# Designing a minibinder against uroporphyrinogen-III synthase

A surface that mixes small hydrophobic side chains, exposed backbone and charges of both signs poses a chemical problem: a binder must cover the nonpolar parts without leaving polar groups buried and unpaired. The site considered here, on uroporphyrinogen-III synthase from Sulfitobacter sp. SK012, was such a surface. All structures and binding effects below are model predictions, not experimental findings.

Target sequence: MLRAEPVADRTLLLTRPQASSERFVARLDPLALSKVQVVISPLLEIVPLDTPVSLNGIQAVIFTSANAVGFAPAANGMAAYCVGARTYEAARQAGWSAHLAGETAVDLIAHILDLRPKGPLLHLAGHHRRGDIGENLSKSGIQTQTLTLYDQILRGLSSEALSALQGTTIVPLFSPRTALKFMQESPDMRHVHAVALSGAVADPLASAGLASLEILPSPQGDKMVKAVESLCLRVALP

Starting binder: SRAERLLERLIEEKIDELRELQRDFDSSGVFGPGRRGRRARRRWFRKFQRIIQEINRLQLLLRELRRRNRALERRLRRLIRR

The two are predicted to dock like this:
């Protein structure tokens, strides 16, 4: 369908960490991408903590996030118990003998207790880790230490992002923490078309005066891709 | 007009370049979590962004050309009274 009137420049503003934002862009239909400028301005950055890590005497590691795999020492084929498919695949690609131990910390703990590994185990985690895996396994007789390898730090919007917000801007948001930070950082949201991964993500935005707010029917990445593509391709986006 | 059709074809060619670049990303395990993977991903993304910017410039030019052509058509209709 041909356009009836000119379409203003649109920006797709991505606020997840750099790598996650790049992967999201890679999933979008090139036709939709042809209608936008892409700006990446992370509101949350993954930073290393330079924690010394020794695998001497360690029987296996535990990963609860793919982020930790990138900060871990060389694997040398050591066993790694992983929470979630993305973490499992990252560990496999990094040379670990990876095992998918479930989708939650509780699942992983049950999985390891059933296997009864000799230990000791080393949980390589971020500052905001899932549950008390080390404590729970140690209480059950499997010596497990937790080391924090990275943090997730809130950052302000870049000058490029702030400039983009003066025009039509599409903003997918994936967590309440970053939605709230976006609210705090943006001086004017009259031109913002936000897509929230869930109701919880949308809650901080309710009073924001957005041009539009869409809440995904379920918190799935493929639905976010489709919602963003629809906004990119929409003839008029006031 | 001939210029509009040329711009449309150029934009289509650039969109095809994006598709090819996406296929490279999708089919590759070279973008692992380590330092080498991070550098490769950034190089890939810079190329991807450059092509998007080229498309944006061509789209702006096409929009400008279409606007001018419509204005000329309106002027001609007024001059060619029934």
């Amino acid at each position: 369908m041909l356009r009836a009137e000119p379409v203003a420049d649109r920006t797709l503003l991505l606020t997840r960490p750099q790598a996650s934002s790049e992967r999201f862009v890679a999933r979008l239909d090139p036709l939709a991408l042809s209608k936008v400028q892409v700006v990446i301005s992370p509101l949350l950055e993954i930073v290393p903590l330079d924690t010394p890590v020794s695998l001497n005497g360690i029987q296996a590691v535990i990963f609860t996030s793919a982020n930790a795999v990138g900060f871990a020492p060389a694997a040398n084929g050591m066993a790694a118990y992983c929470v979630g498919a993305r973490t499992y695949e990252a560990a496999r690609q990094a040379g670990w003998s990876a095992h998918l131990a479930g989708e939650t910390a509780v699942d992983l703990i049950a999985h390891i207790l059933d296997l009864r590994p000799k230990g000791p185990l080393l949980h390589l985690a971020g500052h905001h880790r899932r549950g008390d895996i080390g404590e729970n396994l140690s209480k059950s007789g499997i010596q497990t230490q937790t080391l924090t390898l990275y943090d997730q730090i809130l950052r302000g919007l870049s000058s490029e992002a702030l400039s983009a917000l003066q025009g039509t801007t599409i903003v997918p948001l994936f967590s309440p923490r970053t939605a709230l930070k976006f609210m705090q950082e943006s001086p004017d949201m009259r031109h913002v078309h936000a897509v929230a991964l869930s109701g919880a993500v949308a809650d901080p935005l309710a009073s924001a005066g957005l041009a539009s707010l869409e809440i995904l029917p379920s918190p799935q990445g493929d639905k976010m891709v489709k919602a963003v593509e629809s906004l990119c391709l929409r003839v008029a986006l006031p | 007009s001939r210029a509009e059709r040329l711009l449309e074809r150029l934009i289509e060619e650039k969109i095809d370049e994006l598709r090819e670049l996406q296929r490279d990303f999708d089919s590759s395990g070279v973008f692992g979590p380590g330092r080498r993977g991070r550098r490769a991903r950034r190089r890939w993304f810079r190329k991807f962004q450059r092509i998007i910017q080229e498309i944006n410039r061509l789209q702006l030019l096409l929009r400008e050309l279409r606007r001018r052509n419509r204005a000329l058509e309106r002027r001609l209709r007024r001059l060619i009274r029934r």

The 82-residue binder met the target with two helices. Helix 1 lay against target Arg23, Ala26 and Pro30, while helix 2 ran from target Glu22 past Leu33 and Val38 to the loop bearing Pro6 and Asp9. A script chose the edits, all in the binder, and each mutant was compared with the parent, the best design up to that point.

## Mutant 1

Pro33 to Ser in the loop, with Arg38 to Leu and Phe45 to His in helix 2, scored about level with the parent, which was retained. The pose changed. Phe45 had packed against target Glu22, Val25 and Ile40, whereas the more polar His45 hydrogen-bonded to Glu22 and lay against Gln18 and Ala19. Leu38 found a new contact with target Pro48, and Ser33, like the proline, only grazed the target. The new contacts may have offset the lost hydrophobic packing.

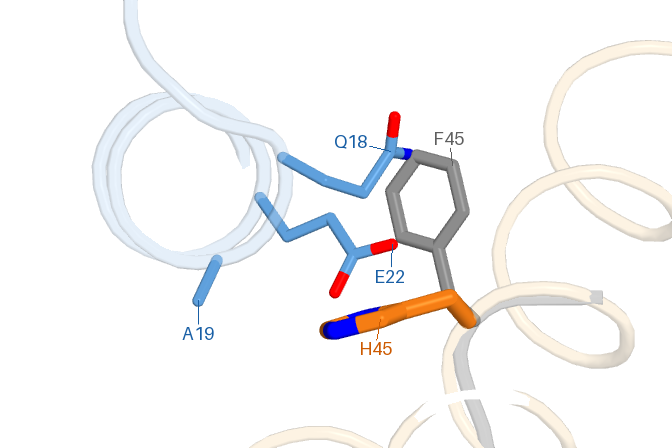
Phe45 to His near target Gln18, Ala19 and Glu22, with the old binder overlaid on the new pose (old side chain gray, new one orange, target residues blue). These views use one predicted model apiece and draw its polar contacts as dashes; the text goes by what most predictions agree on, which may be fewer bonds.

## Mutant 2

Ile52 to Tyr and Arg63 to Leu, both in helix 2, gave a large predicted loss. No reliable pose emerged. In the parent, Ile52 rested on target Leu33, and Arg63 lay against Pro6 and formed a salt bridge with Asp9. Tyrosine may have been too bulky, and leucine could not pair with a carboxylate.

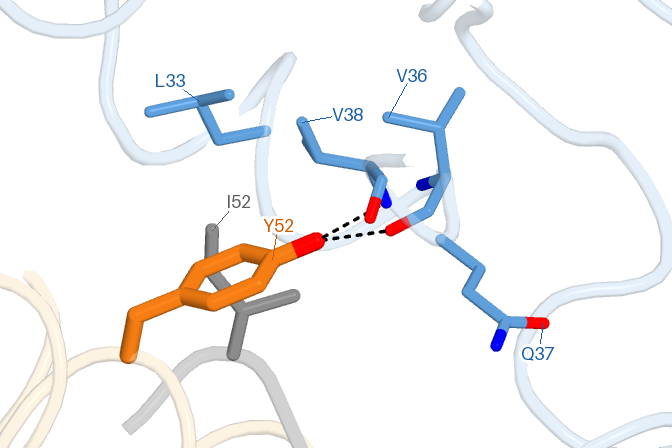
Ile52 to Tyr near target Leu33, Val36, Gln37 and Val38.

## Mutant 3

With Arg19 to Asn and Phe25 to Trp in helix 1, predicted affinity was far lower. Arg19 had lain against target Pro30, which the shorter asparagine scarcely reached. Trp25 kept the phenylalanine's contacts with target Arg23 and Ala26. Less cover on Pro30 may have contributed, but the contacts did not explain so large a drop.

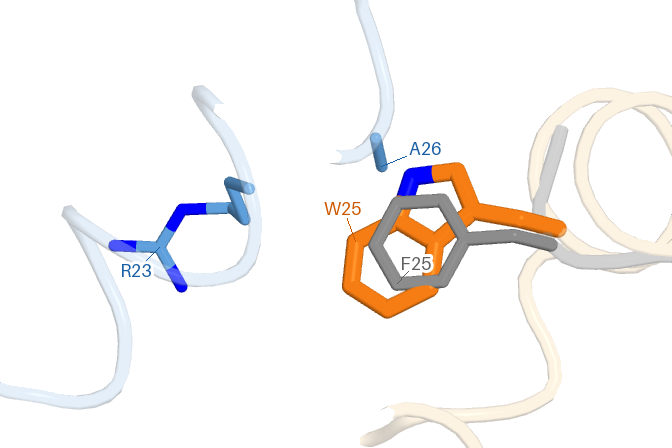
Phe25 to Trp beside target Arg23 and Ala26.

## Mutant 4

Phe45 to Glu with Arg63 to Phe scored far below the parent. The model could not place this binder with confidence. In the old pose, Glu45 would have brought a negative charge next to target Glu22 and the nonpolar Val25 and Ile40, while Phe63 would have left target Asp9 without its partner.

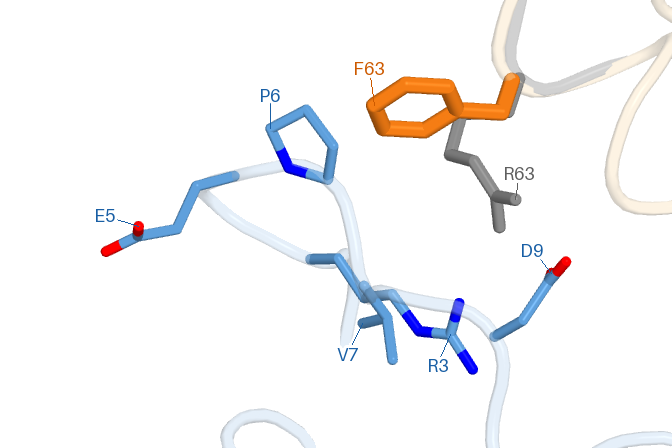
Arg63 to Phe, overlaid on the parent's pose, near target Arg3, Glu5, Pro6, Val7 and Asp9.

## Mutant 5

The combination of Ile15 to Asn, Gln22 to Val and Arg63 to His was greatly inferior by the score. Its pose was uncertain. Ile15 had covered target Pro30 and Ser34, and Gln22 had hydrogen-bonded to the backbone of target Ala26 and Leu28. Asparagine offered less nonpolar surface, valine had no side-chain donor, and the mostly neutral histidine was a poor match for Asp9; any of these could have mattered.

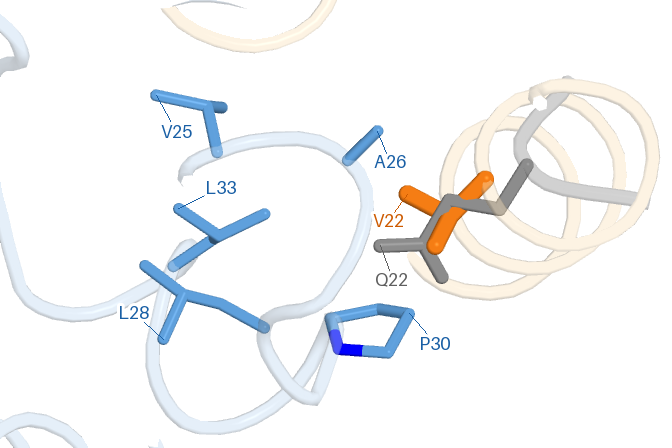
Gln22 to Val, overlaid on the parent's pose, near target Val25, Ala26, Leu28, Pro30 and Leu33.

## Mutant 6

Arg19 to Glu and Arg63 to Ala produced a large predicted loss. Glu19 still lay against target Pro30, though binder Gln22 no longer did. Ala63 lost the bridge to target Asp9 and only brushed Pro6. The missing ion pair was a plausible cause, but the charge reversal at position 19 could not be excluded.

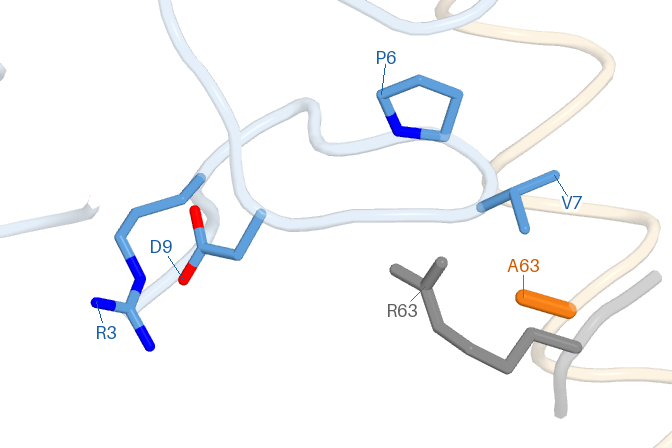
Arg63 to Ala near target Arg3, Pro6, Val7 and Asp9.

## Mutant 7

Val30 to Ala in the loop, with Asn56 to Leu and Arg57 to Tyr in helix 2, scored above the parent and replaced it. Asn56 had hydrogen-bonded to the backbone of target Val36; Leu56 instead packed against Ala8 and Gln37. Positions 30 and 57 made no lasting contact before or after. Elsewhere, binder Ile15 reached target Leu31, Trp44 reached Val25, and Gln22 shifted its packing from Pro30 to Ala26. Leucine's nonpolar surface may have outweighed the lost hydrogen bond, although that edit was not isolated.

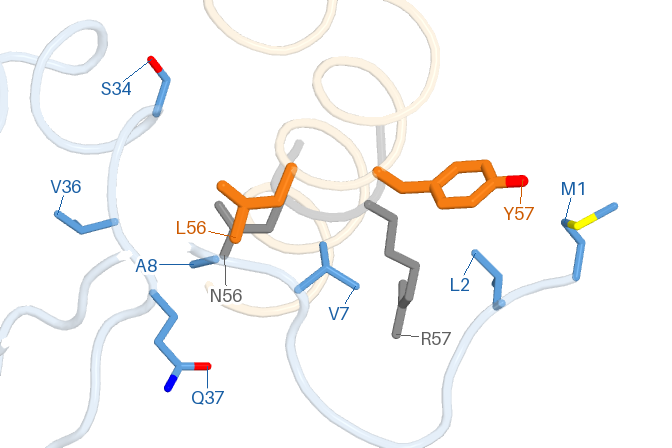
Asn56 to Leu and Arg57 to Tyr near target Met1, Leu2, Val7, Ala8, Ser34, Val36 and Gln37.

## Mutant 8

Predicted affinity fell steeply with Arg42 to Leu and Arg63 to Gln in helix 2. Arg42 had only skimmed target Glu22, whereas Arg63 had paired with Asp9, and neither replacement held a contact. Binder Phe48 also left target Val38, and Leu56 left Gln37. Removing positive charge near these acids may have loosened the helix's fit.

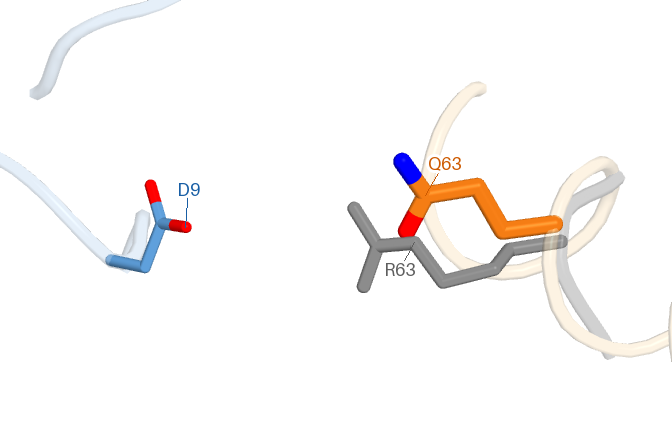
Arg63 to Gln and target Asp9.

## Mutant 9

Arg41 to Val, Phe45 to Tyr and Phe48 to Pro together scored well below the parent, by a large margin. The pose changed, with Tyr45 moving from target Glu22 and Ile40 to Ala26 and Arg27. Arg41 had formed a salt bridge with Glu22, and Phe48 had covered target Val25, Leu33 and Val38; neither replacement engaged the target. Proline may also have distorted helix 2.

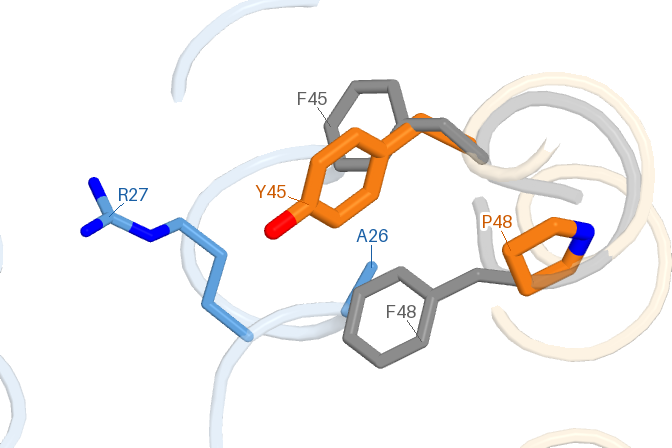
Phe45 to Tyr and Phe48 to Pro with target Ala26 and Arg27, the old binder overlaid on the new pose.

## Mutant 10

Gln22 to Lys, Leu56 to Asn and Gln59 to Ser made a mutant inferior by the score. Gln22 had hydrogen-bonded to the backbone of target Val25, Ala26 and Leu28, whereas Lys22 merely lay against Arg27 and Pro30. Asn56 gave up the leucine's packing without regaining its original hydrogen bond. Ser59, probably too short, lost the glutamine's bond to the backbone of target Ser34. Binder Ile15, Leu18 and Trp44 also shed hydrophobic contacts.

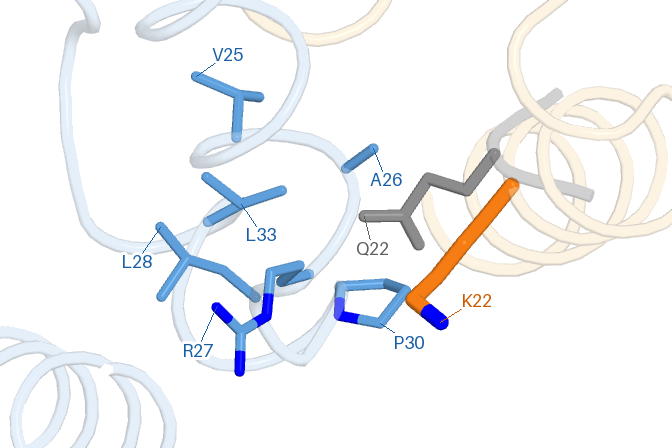
Gln22 to Lys near target Val25, Ala26, Arg27, Leu28, Pro30 and Leu33.

## Mutant 11

Arg19 to Val, Phe25 to Ile and Phe45 to Met brought a large predicted loss. No dependable pose was found. The edits shortened the side chain on target Pro30 and removed the rings lying on Arg23 and Ala26 and on Glu22 and Ile40. All the replacements were nonpolar, suggesting that hydrophobicity without the matching shape was insufficient.

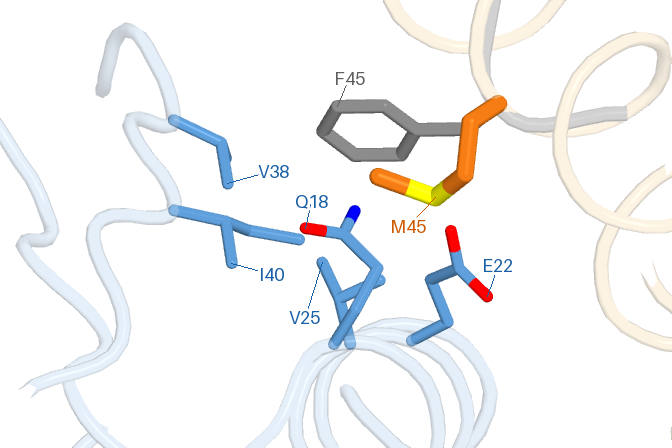
Phe45 to Met, overlaid on the parent's pose, near target Gln18, Glu22, Val25, Val38 and Ile40.

## Mutant 12

Arg41 to Asn with Gln49 to Ala was far inferior by the score. Its placement remained uncertain. Asparagine lacked the charge with which Arg41 had paired with target Glu22, and alanine could not replace the hydrogen bond from Gln49 to the backbone of target Val38. Such directional contacts may have helped locate helix 2.

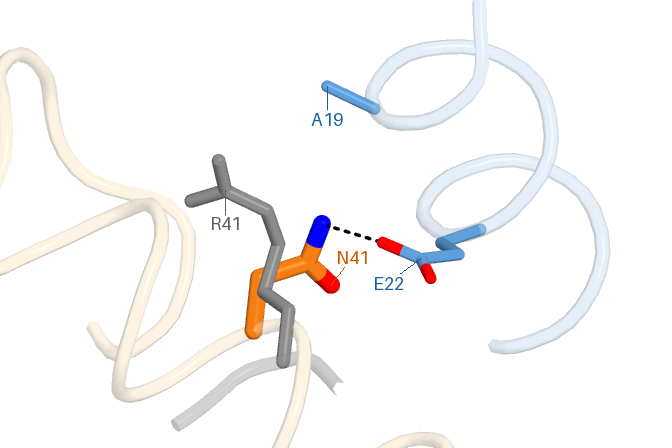
Arg41 to Asn near target Ala19 and Glu22.

## Mutant 13

For Ile15 to Val, Arg19 to Lys and Phe45 to Arg, predicted affinity was much lower. The model settled on no convincing pose. The first two edits were conservative, though they trimmed side chains covering target Pro30. The third put a charge where a ring had met target Ile40; any attraction to nearby Glu22 apparently did not compensate.

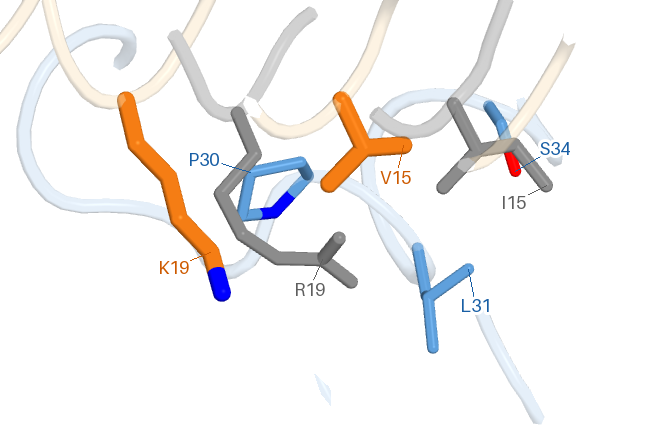
Ile15 to Val and Arg19 to Lys near target Pro30, Leu31 and Ser34.

## Mutant 14

Tyr57 to Ile and Leu72 to Ala, both in helix 2, gave a predicted gain, and this mutant became the parent. Tyr57 had made no lasting contact, but Ile57 packed against target Pro6. Binder Leu60 joined it there, and Leu56 reached Val7. Position 72 stayed off the interface. An aliphatic cluster around the proline ring was a plausible explanation, though the edits were not separated.

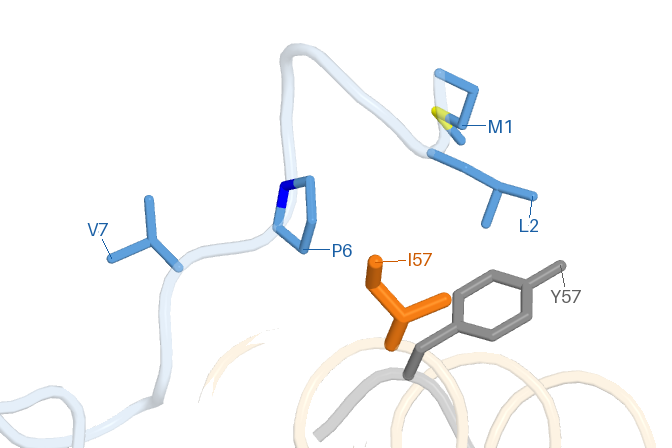
Tyr57 to Ile near target Met1, Leu2, Pro6 and Val7.

## Mutant 15

Gln22 to Lys, Arg63 to Lys and Arg75 to Glu scored far below the parent. Lys22 lay on target Pro30 without the glutamine's backbone bonds. Lys63 kept the charge but hardly reached Asp9, suggesting that arginine's length and geometry mattered too. Position 75 stayed clear of the target. Binder Arg42 and Phe45 gained packing, while Leu18, Arg41 and Trp44 lost some.

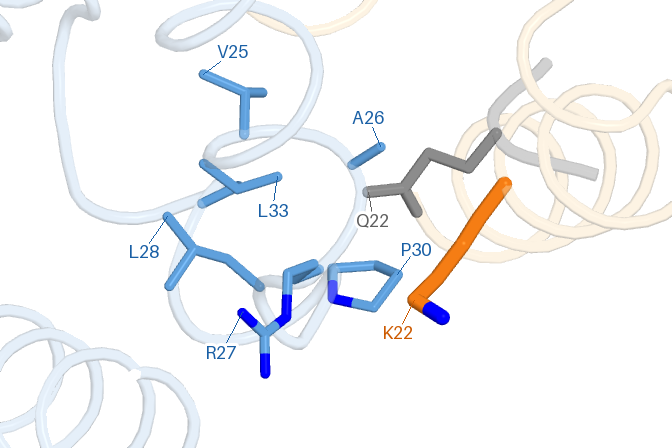
Gln22 to Lys with target Val25, Ala26, Arg27, Leu28, Pro30 and Leu33.

## Mutant 16

Phe25 to Val, Phe48 to Tyr and Leu56 to Ile led to a large predicted loss. No trustworthy pose resulted. Valine shrank the side chain on target Glu22, Arg23 and Ala26, and tyrosine added a hydroxyl beside the nonpolar Val25, Leu33 and Val38. Isoleucine, branching closer to the backbone, may have fitted Pro6, Val7 and Ala8 less well than leucine.

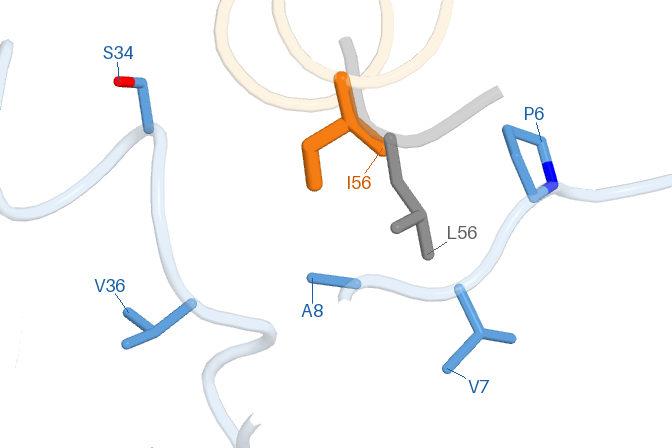
Leu56 to Ile near target Pro6, Val7, Ala8, Ser34 and Val36.

## Mutant 17

With Gln22 to Lys and Leu60 to Tyr in helix 2, predicted affinity was again far lower. Lys22 touched target Pro30 and bonded to the backbone of Ala26, but not Val25 or Leu28. Tyr60 lost the leucine's contact with Pro6. Binder Phe45 gained target Val25, but Arg41 left Ala19. As in every Lys22 mutant, Leu18 left target Leu33 and Trp44 left Val25, hinting that lysine disturbed the surrounding packing.

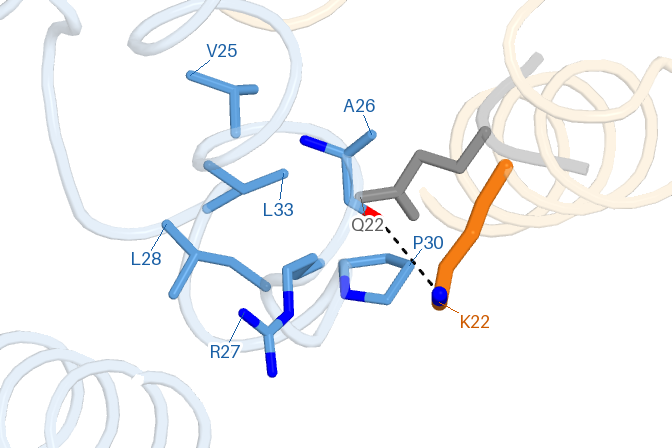
Gln22 to Lys beside target Val25, Ala26, Arg27, Leu28, Pro30 and Leu33.

## The best design and what the target favored

Mutant 14 was the best overall, superior to the start by the score and with a confidently predicted interface. It carried Val30 to Ala, Asn56 to Leu, Arg57 to Ile and Leu72 to Ala.

Final binder: SRAERLLERLIEEKIDELRELQRDFDSSGAFGPGRRGRRARRRWFRKFQRIIQEILILQLLLRELRRRNRAAERRLRRLIRR

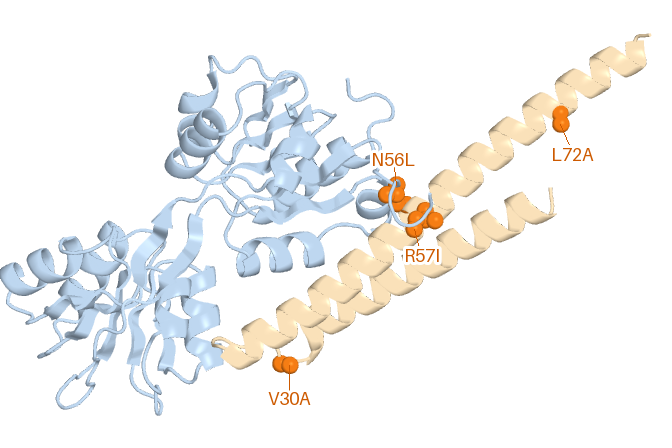
The final complex, with the target pale blue, the binder pale orange and side chains that differ from the start as orange spheres.

Because edits always came in groups, preferences at single positions remained inferences. The predictions favored a nonpolar center: binder Ile15, Leu18 and Ile52 around target Pro30 and Leu33, and aromatic Phe25, Trp44, Phe45 and Phe48 across the surface formed by Val25, Ala26, Val38 and Ile40. The long Arg19 added cover on Pro30. Both gains came with new aliphatic packing at the target's Pro6 to Ala8 loop, finally supplied by Leu56, Ile57 and Leu60.

Around this packing, the predictions favored glutamines at binder positions 22, 49, 53 and 59 bonding to exposed target backbone, with Arg41 paired to target Glu22 and Arg63 to Asp9. They argued against replacing those arginines, even with lysine at 63, as well as against lysine at 22, charge at 45, proline within helix 2, and tyrosine at 48, 52 or 60. Histidine at 45 was tolerated, but only alongside other edits and in a different pose.